Engineer: The target is large ribosomal RNA subunit accumulation protein YceD from Legionella spiritensis.

Target sequence: MLVRLRSAPLQTLQHIELELTERIPSYIDSPVNVQCDYRIEQRDDYYLMSLAVSGHLTVVCQRCLHSFPYHYSNHTDIAICASEEKAEKLMTDYDCIVAPNYTISLQDLIADELYLYTPENHPEKDTCDPGTTAYIRIDNAI

Starting minibinder: GELDRRETITFRRRVELGGRPATVEITAEVSPADFPRARAAIPNLATVLALLAAARALVKASFLSSPVRVRVRIRYDDGSVRLLQLDDFDRR

Predicted structure:
């Protein structure tokens, strides 16, 4: 679904249900069904989208390769602007998308959110079998 | 003050995110005093997912003298760009 920000309803809560079947992270079972609530504000030279996405996922843990259910729920404030220069100023406050034509794909946006915000491993450490890789050791780095 | 000077640790990877080719760049800005520990905490990580997990953990790392802000830039080959900044408030 394309959202054309220059013609979209402003300050109005929109609700849509999406089924995502392609370009989903390989560790998340397809199809992915999500509920999406969004609202768009116009600012001087960018748009701000408040986006809330929720759904029930099945995730394949990348440590032990067993599936687990995950209740995905994420709220993001996203600034959509025409240039990277503007986005770099806004990124201290918001996630940013650079889209010079002010058109975004909700499906692409949510697919990116799945990569960014879905755990790839069991959230609880005690759930995984042995074989966990040690690729993150920040607590023990020195 | 002089403590406002920051060192940069940058990781770049060519990836496909959902079949879309992209360059992912993850940048951590740390104080000069924290740089050796922060750099050592993120060694040769093989995947974007491991890099993102390490970046989130670095934001929360208690061994650093000051909070770390992590920037993520995803530049797709079709010209679209996603930019975000991670910190404790954004992860929760």

Analyst: Every structure and every verdict on binding here comes from computation, not measurement.

Engineer: If the binder carried A61L/V81F, would its predicted binding get stronger?

Analyst: No, it would weaken. Binder Ala61 is in a loop with no lasting target contact, while Val81, on strand 4, rests against target Glu84 and Val98 and forms a backbone hydrogen bond with Val98. The variant cannot be placed reliably. Phenylalanine may crowd that strand pairing, but either substitution could be responsible.

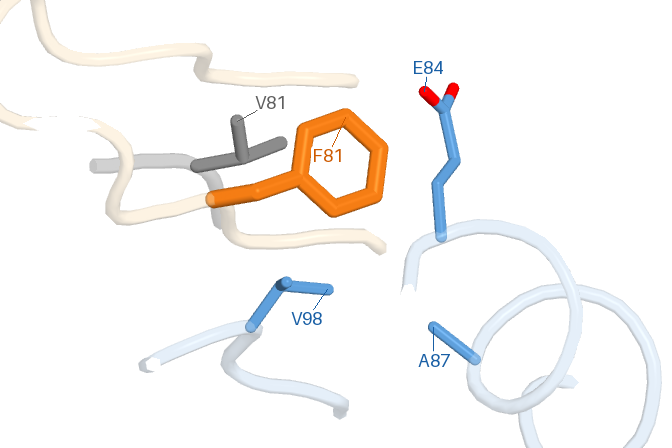
V81F near target Glu84, Ala87 and Val98, with the old side chain gray, the new one orange and target residues blue. In every panel, a dashed line is a polar contact in that particular model; only those that persist from model to model count as bonds in the text.

Engineer: Is predicted binding preserved, improved or reduced following R71M?

Analyst: Preserved, so the starting design remains the template. On binder strand 3, methionine lies against target Met91 just as arginine does, suggesting that this contact doesn't need a positive charge.

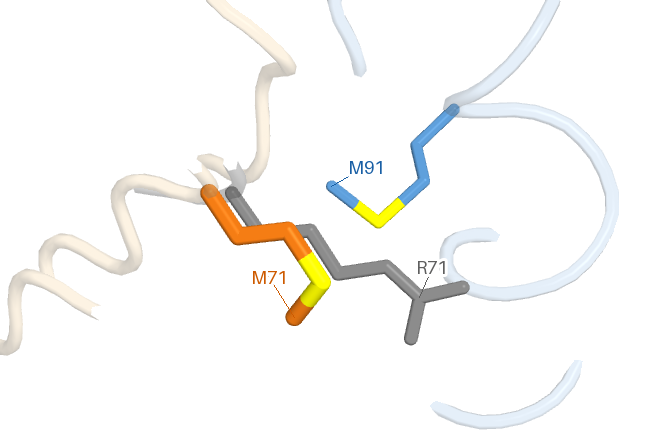
R71M beside target Met91.

Engineer: Is the R71P candidate predicted to bind worse than the template?

Analyst: No, they're comparable. Proline only grazes target Met91, and the binder repositions, losing the salt bridge from its Arg20 to target Asp108 and the hydrogen bond from its Arg56 to target Leu116. Proline usually suits strands poorly, and the contacts don't explain why it is tolerated.

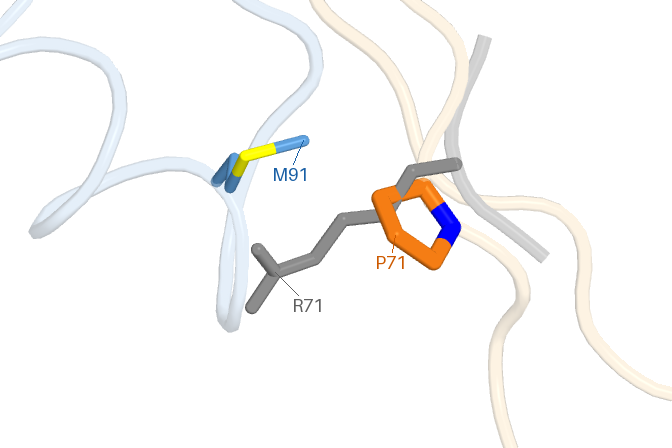
R71P with target Met91.

Engineer: What's L49M/L84R likely to do to binding?

Analyst: Likely nothing. On binder helix 2, Met49 keeps leucine's contact with target Tyr27. On strand 4, Arg84 still lies against target Asp95 and Leu116, adding a salt bridge to Asp95 and a hydrogen bond to Tyr117. Those bonds may only repay the cost of taking a charge out of water, though the pairing hides each substitution's effect.

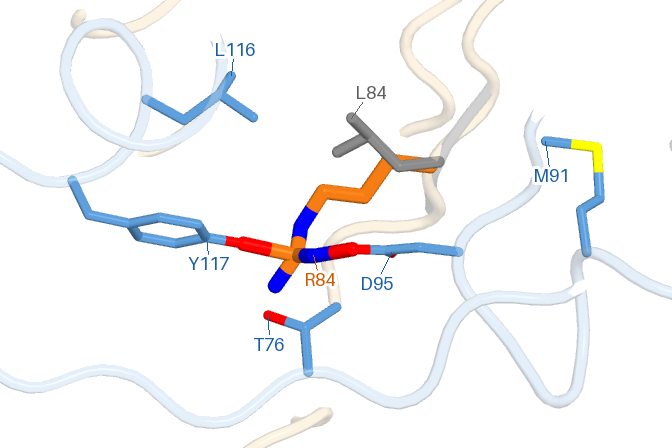
L84R among target Thr76, Met91, Asp95, Leu116 and Tyr117.

Engineer: With E16W/I74F, would predicted binding get stronger?

Analyst: No, it would stay about the same. Position 16, on binder strand 1, makes no consistent contact with either side chain. On strand 3, Phe74 settles against target Leu116, which isoleucine only brushes, but the fuller hydrophobic contact brings this pair no evident gain.

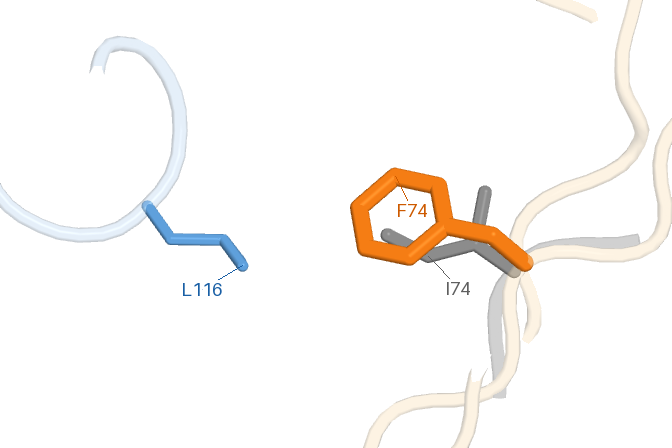
I74F next to target Leu116.

Engineer: Does L83Y preserve, improve or reduce predicted binding?

Analyst: It reduces it. Binder Leu83, on strand 4, nestles against Ala87 and Met91 of a target helix while its backbone hydrogen-bonds to target Cys96. Tyrosine yields no dependable arrangement of the complex. Its rigid ring is plausibly too bulky where helix and strands meet.

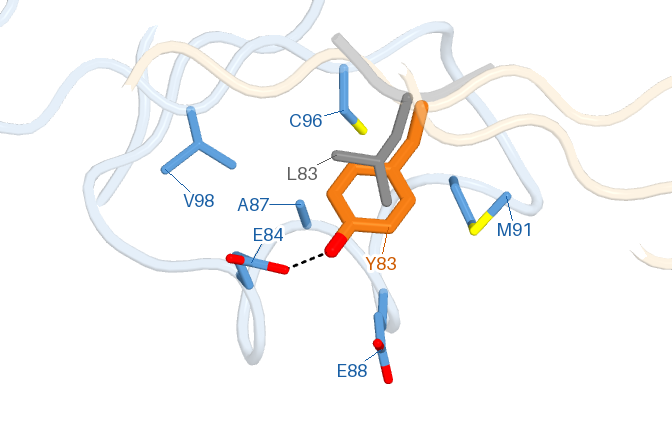
L83Y among target Glu84, Ala87, Glu88, Met91, Cys96 and Val98.

Engineer: Is R20K expected to bind worse than the template?

Analyst: No, better, and it becomes the template. On binder strand 2, lysine keeps arginine's salt bridge to target Asp108 and its contact with target Arg23, although its charge now sits close to that positive neighbor. Binder Tyr76 also gains packing against target Asp112. R71M produces that same contact without a benefit, so the reason for the gain is unclear.

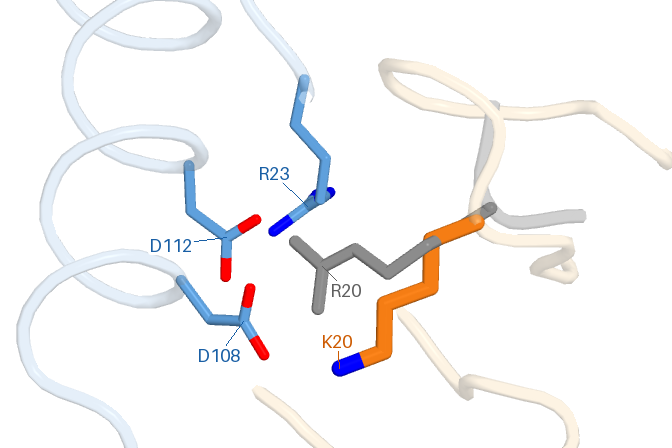
R20K with target Arg23, Asp108 and Asp112.

Engineer: What's G18V/K60Y likely to do to binding?

Analyst: Likely diminish it greatly. Gly18, in a binder loop, hydrogen-bonds through its backbone to target Tyr115, while Lys60 on helix 2 has no regular partner on the target. The variant finds no convincing placement. Glycine allows close approaches and backbone angles that branched valine resists, a possible cause, though K60Y may contribute.

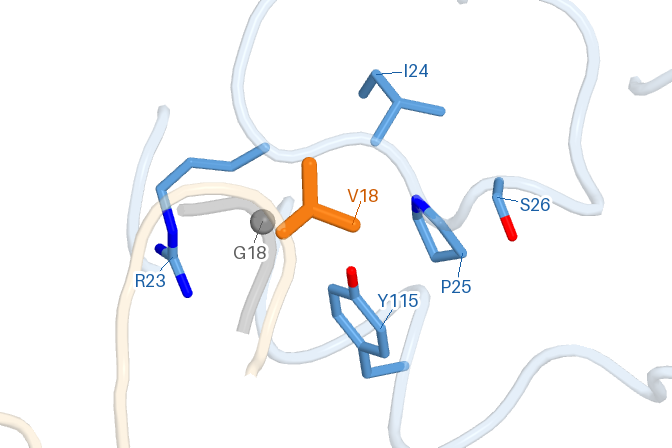
G18V, with the variant overlaid on the earlier design's pose, near target Arg23, Ile24, Pro25, Ser26 and Tyr115.

Engineer: If the binder carried L83F, would predicted binding get stronger?

Analyst: No, it would weaken. The template's Leu83 touches target Met91 and pairs with the backbone of target Cys96, whereas the phenylalanine candidate has no reliable binding position. Since phenylalanine lacks tyrosine's hydroxyl, the ring itself looks like the difficulty.

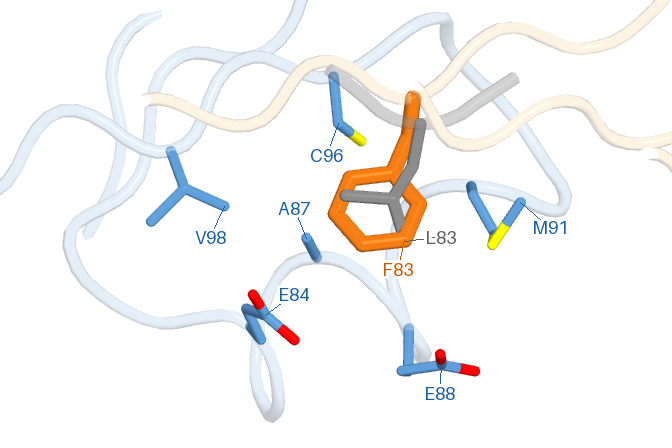
L83F surrounded by target Glu84, Ala87, Glu88, Met91, Cys96 and Val98.

Engineer: Is predicted binding preserved, improved or reduced following I74A?

Analyst: Reduced. Binder Ile74 only skims target Leu116, yet with alanine the complex becomes uncertain. Phenylalanine is tolerated here alongside E16W, so hydrophobic bulk may matter, perhaps to support the binder's own fold.

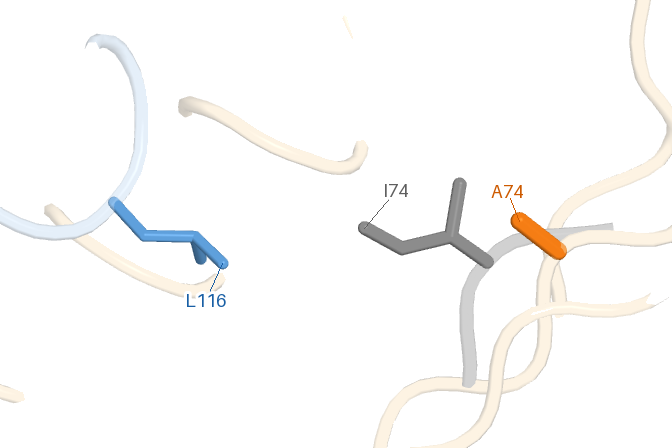
I74A near target Leu116.

Engineer: Is the R82Y candidate predicted to bind worse than the template?

Analyst: Yes, worse. Binder Arg82, on strand 4, forms salt bridges with target Asp95 and Glu113. Neutral tyrosine cannot supply those, and no trustworthy complex emerges. This acidic patch appears to want a long, positive side chain.

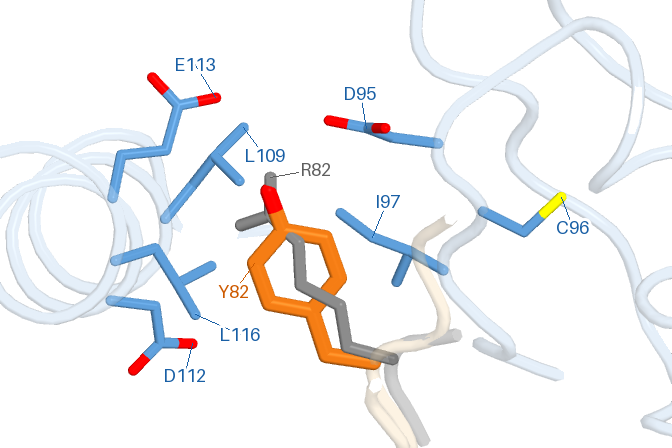
R82Y among target Asp95, Cys96, Ile97, Leu109, Asp112, Glu113 and Leu116.

Engineer: What's Q85V likely to do to binding?

Analyst: Likely nothing. Binder Gln85, on strand 4, lightly touches target Met91 and Thr92, and valine keeps just the faint Met91 contact. The binder moves, bringing its Leu49 against target Glu120 and its Leu52 against target Tyr115, with no net predicted benefit. Position 85 seems peripheral.

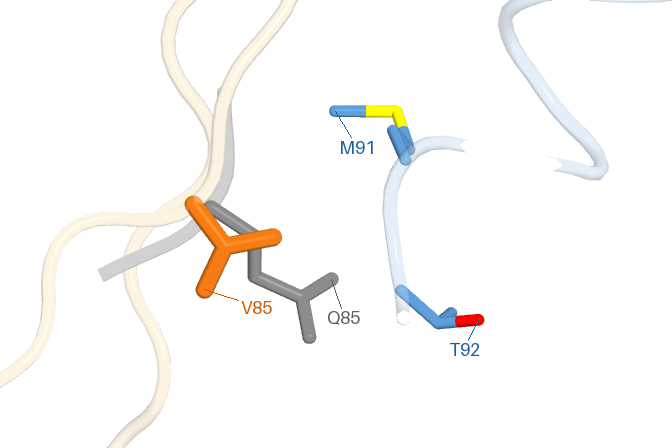
Q85V beside target Met91 and Thr92.

Engineer: With L49A, would predicted binding get stronger?

Analyst: Yes, it would, so L49A joins R20K in the template. Binder Leu49 leans on target Tyr27, whereas alanine meets target Glu120 instead. The gain comes even though binder Lys20 loses its salt bridge to target Asp108. A small side chain may let helix 2 seat more comfortably, consistent with the lack of gain from the candidate carrying long Met49.

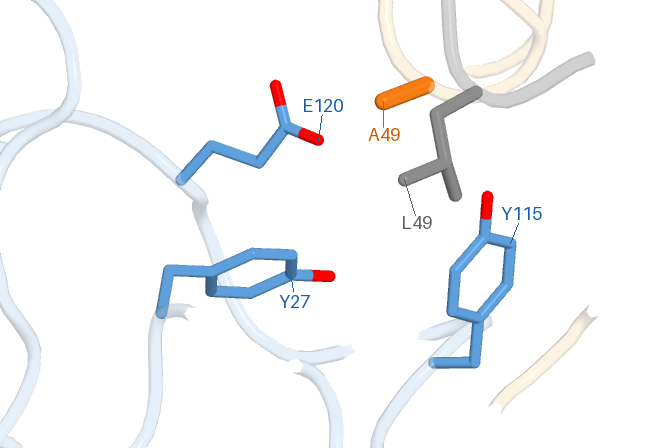
L49A with target Tyr27, Tyr115 and Glu120.

Engineer: Does G18A preserve, improve or reduce predicted binding?

Analyst: It reduces it. In this template, binder Gly18 just grazes target Arg23. Alanine presses against target Arg23 and Tyr115, but binder Tyr76 loses its hydrogen bond to Arg23. Together with the valine candidate, this suggests that even a methyl group disturbs the loop's fit.

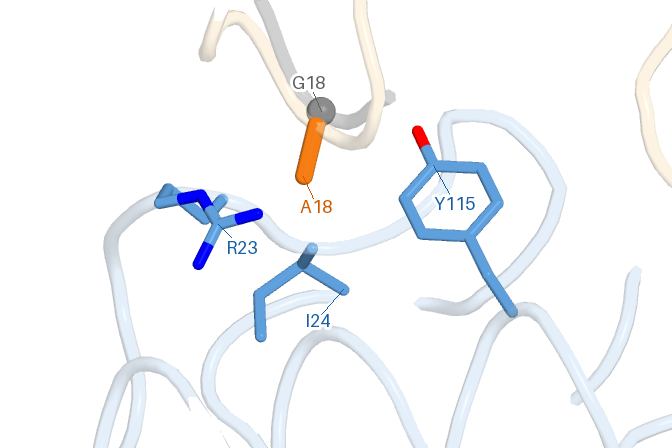
G18A near target Arg23, Ile24 and Tyr115.

Engineer: Is R56Y/R75K expected to bind worse than the template?

Analyst: Yes, worse. Arg56 on binder helix 2 hydrogen-bonds to the backbone of target Leu116, while tyrosine makes no lasting contact. On strand 3, Arg75 forms a salt bridge with target Glu84, which the shorter lysine hardly reaches. Either lost polar link, or both, could explain the drop.

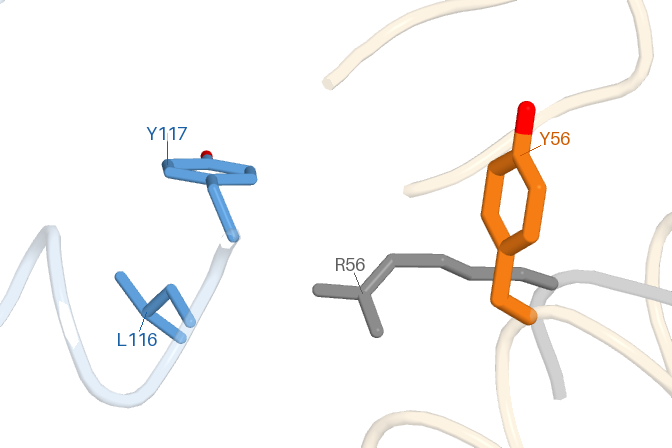
R56Y with target Leu116 and Tyr117.

Engineer: What's L83F likely to do to binding now that the template has Ala49?

Analyst: Likely diminish it, and by a lot. The ring keeps leucine's Met91 contact and Cys96 backbone bond on the target, and also presses against Ala87, Cys96 and Val98. But the binder is displaced, and its Arg82 trades target Asp95 for Asp112. The ring probably makes room for itself at the expense of the surrounding fit.

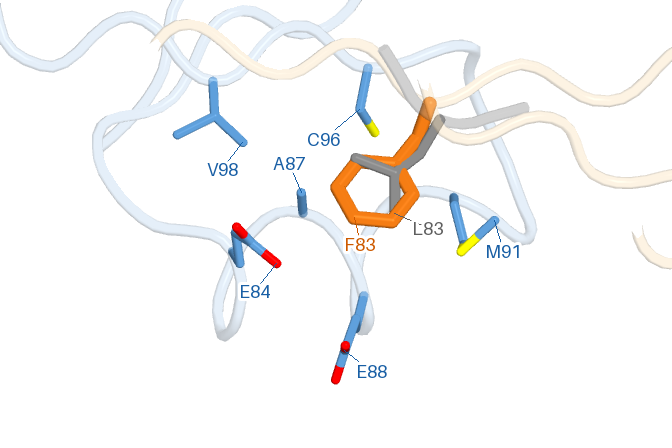
L83F amid target Glu84, Ala87, Glu88, Met91, Cys96 and Val98.

Engineer: If the binder carried R91K, would predicted binding get stronger?

Analyst: No, it would stay about the same. Arg91, in the binder's tail, forms a salt bridge with target Asp95 and both touches and hydrogen-bonds to target Tyr117. Lysine holds none of these, suggesting that the tail's contacts contribute little.

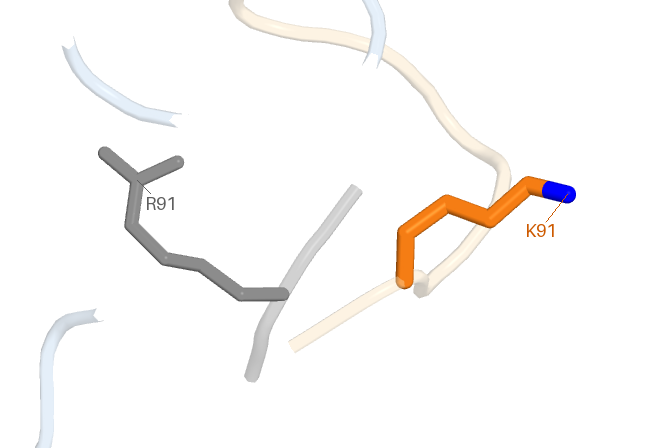
R91K, with the old binder overlaid on the new pose and no target residue close enough to draw.

Engineer: Is predicted binding preserved, improved or reduced following L84Y?

Analyst: Reduced. Tyrosine lies against target Asp95 and Leu116 as leucine does, but neighboring binder Arg82 gives up its salt bridges to target Asp95 and Glu113 for one to Asp112. A new backbone bond from binder Gln85 to Asp95 doesn't appear to compensate. The rigid ring may unsettle Arg82 in a way that flexible arginine at 84 does not.

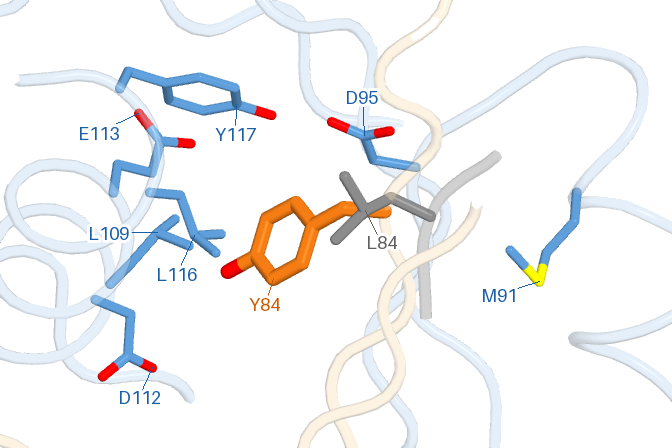
L84Y among target Met91, Asp95, Leu109, Asp112, Glu113, Leu116 and Tyr117.

Engineer: Is the N44R/V81A candidate predicted to bind worse than the template?

Analyst: No, it's far better, and both substitutions are kept. Binder loop position 44 has no steady partner before or after. Ala81 retains the backbone bond and contact with target Val98 but no longer touches target Glu84. Binder Arg75 now lies against Glu84, while binder Arg73 loses its salt bridge there. Binder Ala49 and Arg82 also gain contact with target Tyr27 and Leu116, respectively.

Less bulk at 81 may allow a closer fit, in keeping with the Phe81 candidate's decline. Arg44 might instead help through long-range attraction to this acidic target. Neither can be credited alone.

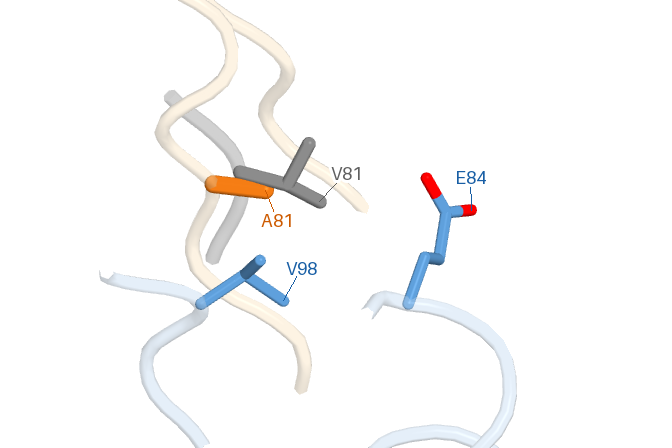
V81A beside target Glu84 and Val98.

Engineer: Which design comes out best overall?

Analyst: The one carrying R20K/N44R/L49A/V81A. Its interface is modelled with confidence, and it is predicted to bind far better than the start.

Its sequence is: GELDRRETITFRRRVELGGKPATVEITAEVSPADFPRARAAIPRLATVAALLAAARALVKASFLSSPVRVRVRIRYDDGSARLLQLDDFDRR

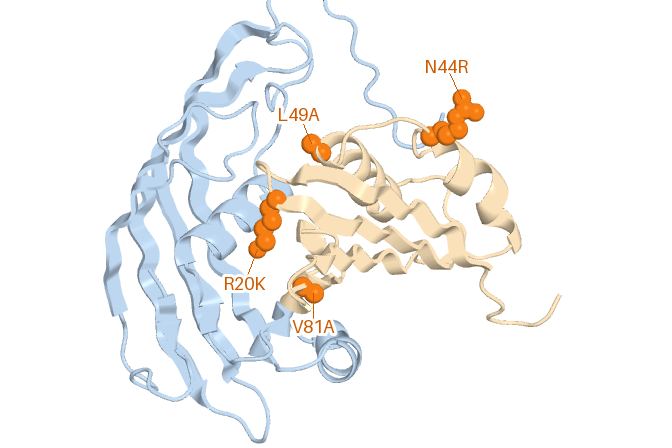
The whole final complex, with the target pale blue, the binder pale orange and side chains that differ from the start as orange spheres.

Engineer: So what does this target want from a binder?

Analyst: The predictions favor a binder strand whose backbone pairs with target Cys96 and Val98. Along it, they favor leucine at 83 against the target helix, arginine at 82 for target Asp95 and Glu113, and leucine at 84 over target Leu116, where arginine also seems tolerated. Alanine at 81 is favored in combination with Arg44.

Around that strand, the best design uses Arg73 and Arg75 to reach target Glu88 and Glu84, and Tyr76 to hydrogen-bond to target Arg23 and Asp112. Its helix 2 offers small Ala49 to target Tyr27 and Glu120, with Leu52 and Arg56 holding target Leu116. Glycine is preferred at binder position 18, lysine at 20 and a sizeable hydrophobic side chain at 74, while 71, 85 and 91 tolerate the changes tried.

The predictions argue against aromatic rings at binder positions 82 to 84, and possibly 81, against adding a side chain at 18, and against replacing Arg56 and Arg75 together. Overall, they favor a snug strand pairing flanked by positive charges over extra contact gained through bulk.